# Swapping residues in a minibinder against a PEP-CTERM protein

The target is a PEP-CTERM sorting domain-containing protein from Betaproteobacteria.

Target sequence: MKKQLGGIVAAAVLSLAAGTASANTLTFQGVIFTTTAVDSDTLELTIDNALAATGDWTGIQYLKSFELKDIGSISSATLAGWTYSANELNAHGCSGGAAGGACFYTTPATALSNHMVFDIDFTGTLDFSAPHLKVEFFQSLTQSKATGSLLSQTIPSVPEPQSYALLLAGLGAVGFVARRRKMR

Starting minibinder, 69 residues: GNMTKKEKKKKLKELKKKIQKLIDAKDPENDQLIYKLLQEFYKLSDDDEDLNIYDKLEEKYDKYYYKRQ

Folding the sequences together gives this model.
Amino acid sequence: MKKQLGGIVAAAVLSLAAGTASANTLTFQGVIFTTTAVDSDTLELTIDNALAATGDWTGIQYLKSFELKDIGSISSATLAGWTYSANELNAHGCSGGAAGGACFYTTPATALSNHMVFDIDFTGTLDFSAPHLKVEFFQSLTQSKATGSLLSQTIPSVPEPQSYALLLAGLGAVGFVARRRKMR
Amino acid sequence: GNMTKKEKKKKLKELKKKIQKLIDAKDPENDQLIYKLLQEFYKLSDDDEDLNIYDKLEEKYDKYYYKRQ
């Protein structure tokens, strides 16, 4: 339990594995990664605010490659304008031994914007409930090593907005009742 | 900047040993620490030899971790 996110940064986010989540989201160094299951075979990844990244991603300008894994049994994948590979994403791109993920790249690397959308069509027996994302960002097209951290994390599910409202209402109701008892 | 090439190589050797030991212990409670040390290794890596070692360590951990899921 626990401790996939025993990581100090993300520890509080992975308490909701069950139920119906509307989206999966992860923020790392100011960059927001969101996955949405469009249907049983299509997963949408959005990358927001990449040009405003902080930490060791400050100044990134390009996305060379990314990988999605832990999404079930993948037979193939298609992303318009990108090359699909069954190889794992490692320090040299989509060149690791295959281990059940889908790796995508462009040559040359794709210029970043503050709102990028990737609609990925998969074949296979898919499970989009807890995708694991790997990414490689670059500050320039002339560097051989990706800039800063190689992100490799599960994108956790988040409760639907209605669930947050119910949680906050529940906490408020408990606090309100306690205050009334004390006032008596 | 702050570290010579010799100092970086020494630190990378220490990180490699620690990462390998933690992976080989097969203890899920080490997952966060292994990830942190892999990131430190990657950040200190300067040449292709170091990056190849990183790739082997990451692949070893990735195969263990995700087969466990």

Every structure here is a computed model, and every effect on binding is predicted from those models rather than measured.

## Round 1: E59S

Problem: E59, on the binder's third helix, makes no consistent contact with the target. What happens when it becomes a small, neutral serine?

Solution: Predicted affinity is about the same, so the starting design remains the parent, the design on which the next swap is made. S59 has no lasting partner either, which probably explains the tolerance. Some contacts shift elsewhere, with no clear net effect.

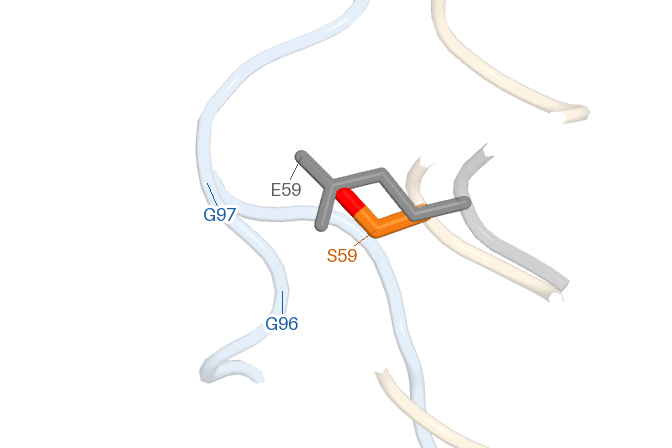
E59S is shown with target G96 and G97, with the old side chain in gray, the new one in orange and the target's residues in blue. Throughout, dashed lines are the polar contacts of just the one model drawn; the text follows the consensus of the predictions, so the two can differ.

## Round 2: Y42E and E58N

Problem: Binder Y42, on helix 2, rests against target A91, K145 and L150 and hydrogen-bonds to the backbone of A146, while its own backbone bonds to K145. Binder E58, on helix 3, forms a salt bridge with target K134. How does the design fare with Y42E and E58N together?

Solution: It ranks far lower, and the parent stays. The model cannot place the binder reliably. Losing the ring, the salt bridge or both could be responsible, and this round cannot separate them.

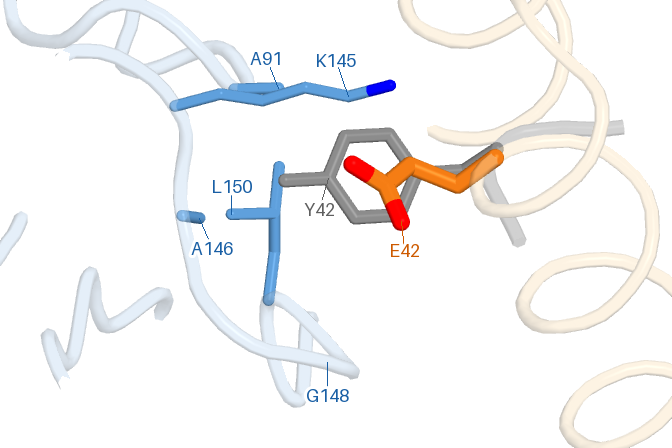
Y42E is shown with target A91, K145, A146, G148 and L150.

## Round 3: K43E

Problem: On helix 2, binder K43 pairs with the negative charge of target D56, and its backbone hydrogen-bonds to target K145. What does reversing its charge do?

Solution: Predicted affinity is much lower, and the swap is dropped. No dependable bound arrangement emerges. A likely cause is repulsion between the new glutamate and target D56.

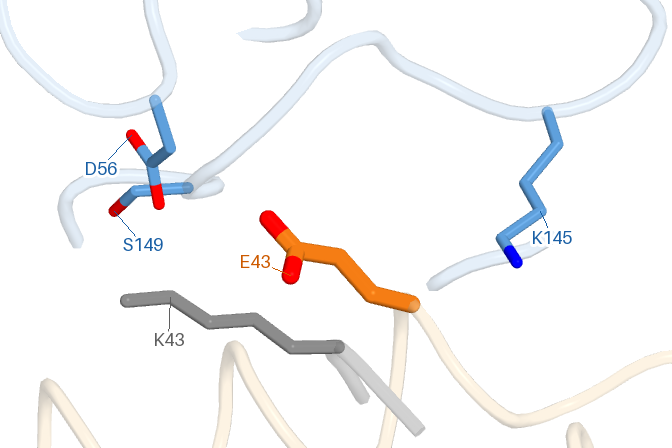
K43E appears with target D56, K145 and S149.

## Round 4: D48E and Q69R

Problem: Binder D48, on helix 3, hydrogen-bonds to target H92. Binder Q69, in the terminal loop, has no regular partner. What follows from lengthening the acid with D48E and adding a positive charge with Q69R?

Solution: The design ranks higher and becomes the parent, carrying both swaps forward. E48 keeps the bond to target H92 and also lies against it, while R69 meets target D70 in a salt bridge. Elsewhere, binder D55 loses a hydrogen bond to target N90, and binder Y66 stops packing against target H132. Longer reach and charge pairing may both help, but neither swap can be credited alone.

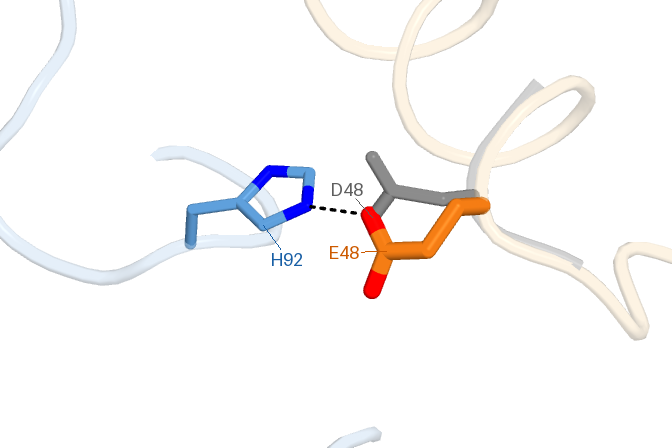
D48E is drawn with target H92.

## Round 5: Y42E

Problem: In the new parent, binder Y42 sits against target A91, K145, A146 and L150, with its hydrogen bonds as before. What does glutamate do here when binder E58 is left alone?

Solution: Predicted affinity falls sharply, so the parent is kept. Again the binder has no trustworthy placement. Y42E is thus enough for a large loss, plausibly because a short, charged side chain cannot cover the nonpolar surface under the ring.

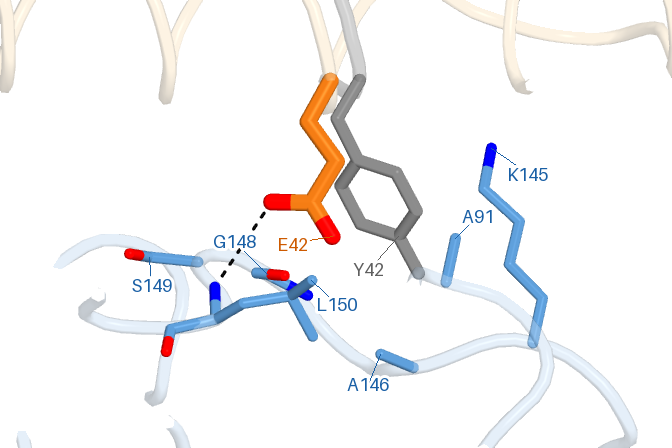
Y42E is seen with target A91, K145, A146, G148, S149 and L150.

## Round 6: Y42G

Problem: Binder Y42 uses its ring to pack around target A91 and L150, and its backbone to bond to target K145. What happens with glycine, which has only the backbone?

Solution: This variant ranks far lower and is set aside. G42 retains the backbone bond to target K145, but the packing and the bond to target A146 disappear. The side chain itself appears to matter, although glycine may also loosen the helix.

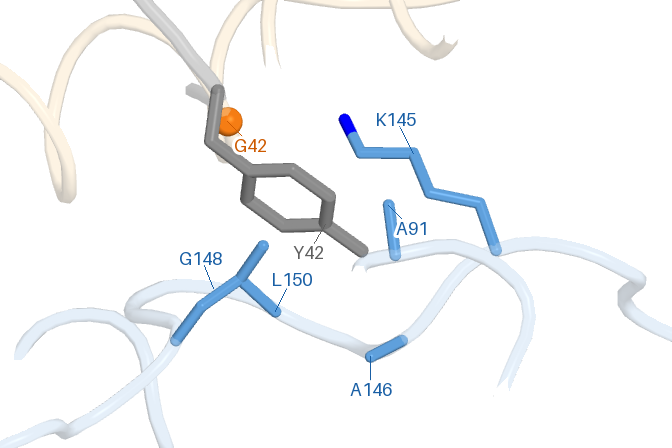
Y42G is shown with target A91, K145, A146, G148 and L150.

## Round 7: D55A

Problem: Binder D55, on helix 3, lies against target N90 and A91 and hydrogen-bonds to H92 and the A91 backbone. How does alanine, small and well suited to helices, compare?

Solution: Its predicted affinity is far lower, leaving the parent in place. The modelled complex is too uncertain to read contacts from. A methyl group cannot hydrogen-bond, so the loss of those polar links is the likely cost.

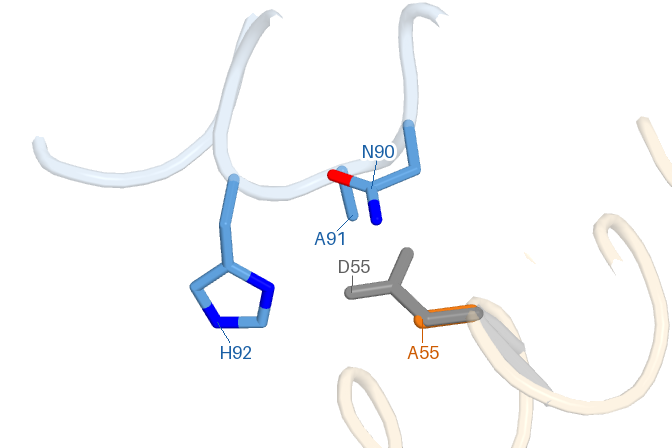
The D55A variant is overlaid on the parent's pose, with target N90, A91 and H92.

## Round 8: K43R and E48K

Problem: Binder K43 forms a salt bridge with target D56, touches G148 and bonds through its backbone to K145. Binder E48 rests on target H92 and hydrogen-bonds to it. K43R keeps one charge and E48K reverses the other. What is their joint effect?

Solution: The pair ranks much lower, and neither swap is kept. R43 holds only the backbone bond to target K145, and K48 finds no stable contact. Losing the link to target H92 may matter, as may a poor fit of arginine, but their shares are unknown.

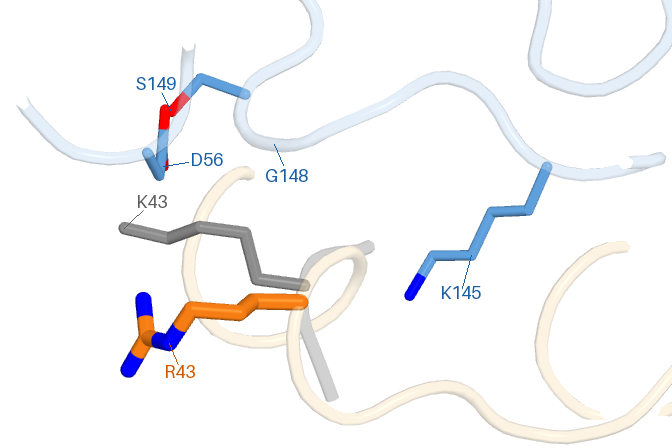
K43R appears with target D56, K145, G148 and S149.

## Round 9: Y54F

Problem: Binder Y54, on helix 3, leans on target A91 and L150. Does removing its hydroxyl make a difference?

Solution: Predicted affinity is essentially unchanged, and the parent keeps Y54. F54 covers the same residues, suggesting that the ring supplies the contact and the hydroxyl adds little. A salt bridge between binder D62 and target K69 is lost without evident cost.

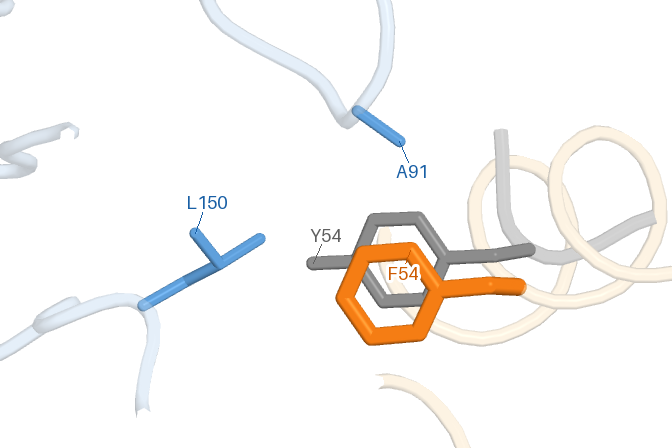
Y54F is drawn with target A91 and L150.

## Round 10: Y42R

Problem: Binder Y42 spans target A91, K145, A146 and L150. How does a long, positively charged arginine do in its place?

Solution: It ranks far below the parent and is discarded. R42 forms a salt bridge with target E136, bonds to the G148 backbone, touches L150 and keeps the backbone bond to K145. However, it leaves target A91 and A146, while binder K43 and Y54 lose their packing on target G148 and L150, respectively. New polar contacts apparently cannot replace the fit of the ring.

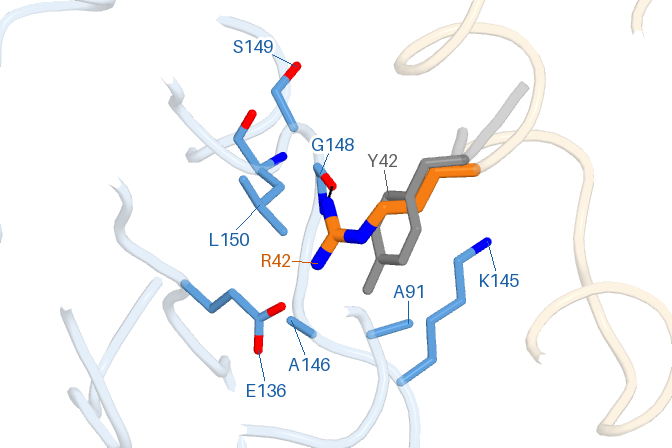
Y42R is shown with target residues including A91, E136, K145, G148 and L150.

## Round 11: K43Y

Problem: Binder K43 contacts target G148 and K145 and is charge-paired with D56. What if it becomes a neutral, aromatic tyrosine?

Solution: The variant ranks about level with the parent, which stays. Y43 gives up the salt bridge but preserves the backbone bond to target K145 and the packing on G148, and binder D62 gains contact with target E88. The salt bridge therefore seems replaceable, and the K43E result may owe more to the added negative charge.

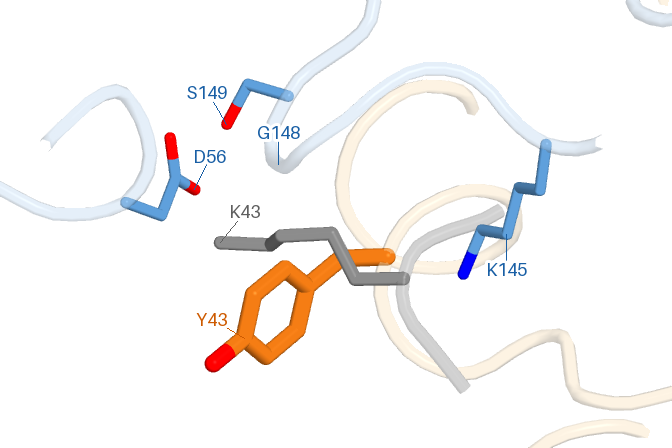
K43Y is seen with target D56, K145, G148 and S149.

## Round 12: Y42I

Problem: The surface under binder Y42 includes the nonpolar target residues A91 and L150. What does a branched, hydrophobic isoleucine do there?

Solution: Predicted affinity is much lower, so Y42 remains. I42 makes only the backbone bond to target K145, and neighbouring binder K43 loses its contacts with target D56, K145 and G148. Hydrophobicity alone seems insufficient. All the replacements tried point to a need for tyrosine's reach and flat shape, and perhaps its hydroxyl.

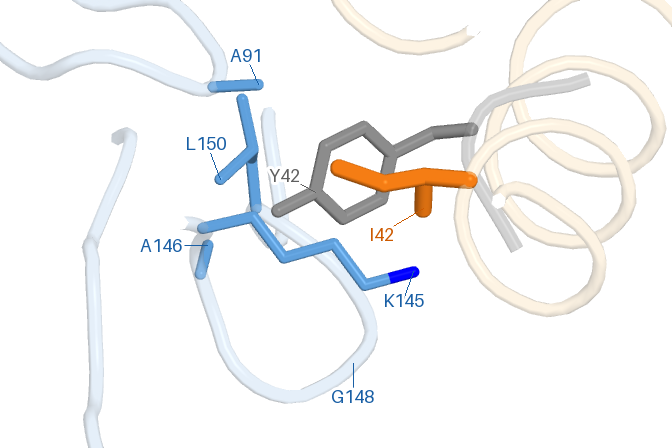
Y42I appears with target A91, K145, A146, G148 and L150.

## Round 13: D55N

Problem: Binder D55 nestles against target N90 and A91, bonding to H92 and the A91 backbone. What is the effect of asparagine, similar in shape but uncharged?

Solution: Predicted affinity is higher, and D55N joins the parent. N55 makes the same contacts, so they do not explain the gain. One possibility, consistent with the alanine result, is that the site needs hydrogen bonds, and a neutral amide provides them at a lower cost of shedding water.

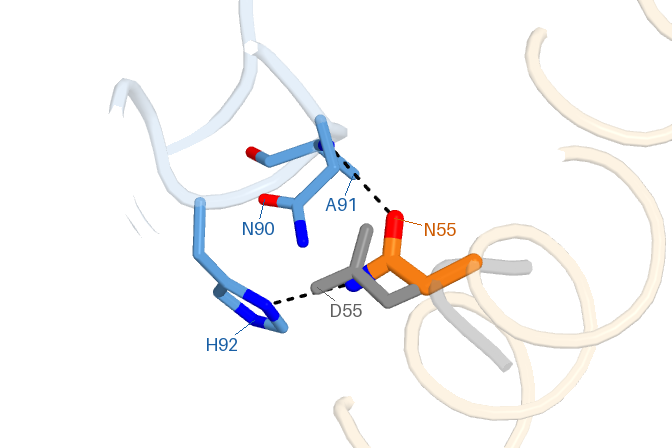
D55N is drawn with target N90, A91 and H92.

## Round 14: N52D

Problem: Binder N52, on helix 3, only grazes target H92. What happens when this amide becomes an acid?

Solution: The design ranks lower, and the swap is not kept. D52 still just brushes target H92, while binder Y65 gains a hydrogen bond to target T154. These contacts do not account for the drop, though extra negative charge near binder E48 might be unfavorable.

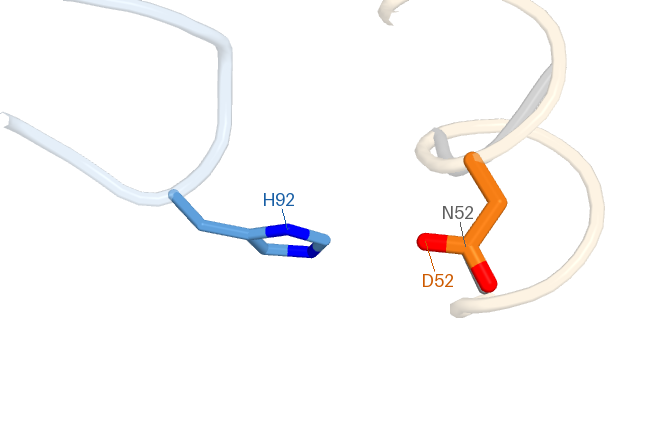
N52D is shown with target H92.

## Round 15: Y66F

Problem: Near the end of helix 3, binder Y66 lies against target K69 and D70. What does removing this hydroxyl do?

Solution: Predicted affinity is far higher, making this variant the parent. F66 keeps those contacts and adds target H132. Binder Y65 now also rests on target H132 and bonds to T154, and binder Y35 reaches target F28. The less polar ring may seat more easily, letting other side chains settle against the target's strands.

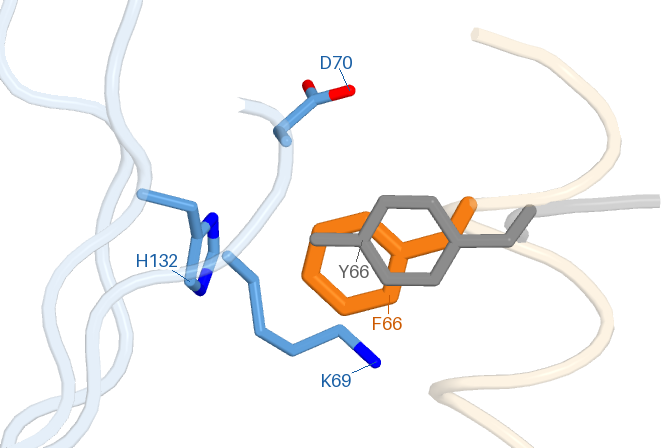
Y66F is seen with target K69, D70 and H132.

## Round 16: E58Y

Problem: Binder E58 forms a salt bridge with K134 on a target strand. How does a bulky, neutral tyrosine compare?

Solution: It ranks far lower, and the parent retains E58. Y58 packs against target K134 and S152 and hydrogen-bonds to both, but the charge pairing is gone. A negative partner for that lysine appears to be worth more than the added contact.

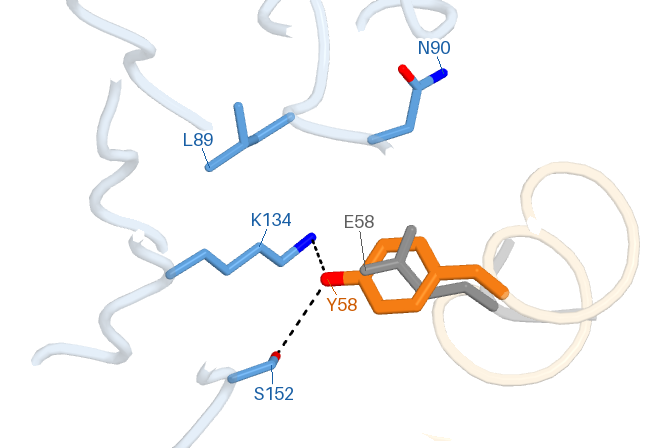
E58Y appears with target L89, N90, K134 and S152.

## Round 17: Q39I

Problem: Binder Q39, on helix 2, touches target S149 and L150 and hydrogen-bonds to the L150 backbone. What comes of a swap to nonpolar isoleucine?

Solution: Predicted affinity holds about steady, and the parent stays. I39 touches only target S149. Binder Y35 trades its bond to the target L150 backbone for bonds to Q153 and the L151 backbone, while binder Y42 and K43 lose some packing. The gains and losses may roughly cancel.

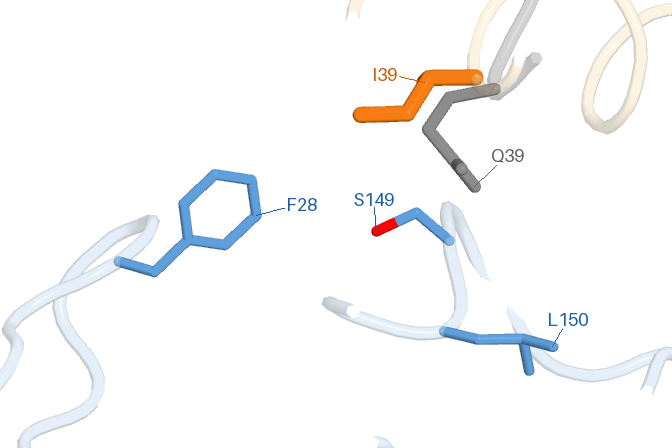
Q39I is drawn with target F28, S149 and L150.

## The design with D48E, D55N, Y66F and Q69R

The best design overall is the parent from round 15. It ranks far higher than the start, and its interface is predicted with confidence.

Final sequence: GNMTKKEKKKKLKELKKKIQKLIDAKDPENDQLIYKLLQEFYKLSDDEEDLNIYNKLEEKYDKYYFKRR

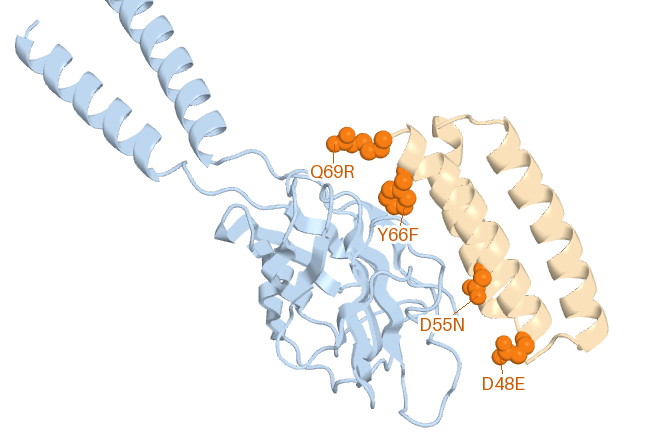
The whole final complex has the target in pale blue, the binder in pale orange and the side chains that differ from the start as orange spheres.

## What this target wants from a binder

On binder helix 2, the predictions favor tyrosine at position 42, covering target A91, K145, A146 and L150. On helix 3, they favor a hydrogen-bonding side chain at 55 for target A91 and H92, with asparagine ahead of aspartate. They also favor an acid at 58 opposite target K134, and phenylalanine over tyrosine at 66 against target K69, D70 and H132. Binder E48 and R69 are supported only as a pair, and of the two only E48 keeps a steady contact in the final model.

The predictions leave room for binder swaps Q39I, K43Y, Y54F and E59S, each tried separately. They disfavor glutamate, glycine, arginine or isoleucine at binder position 42, an acid at 43 or 52, alanine at 55, tyrosine at 58, and K43R combined with E48K.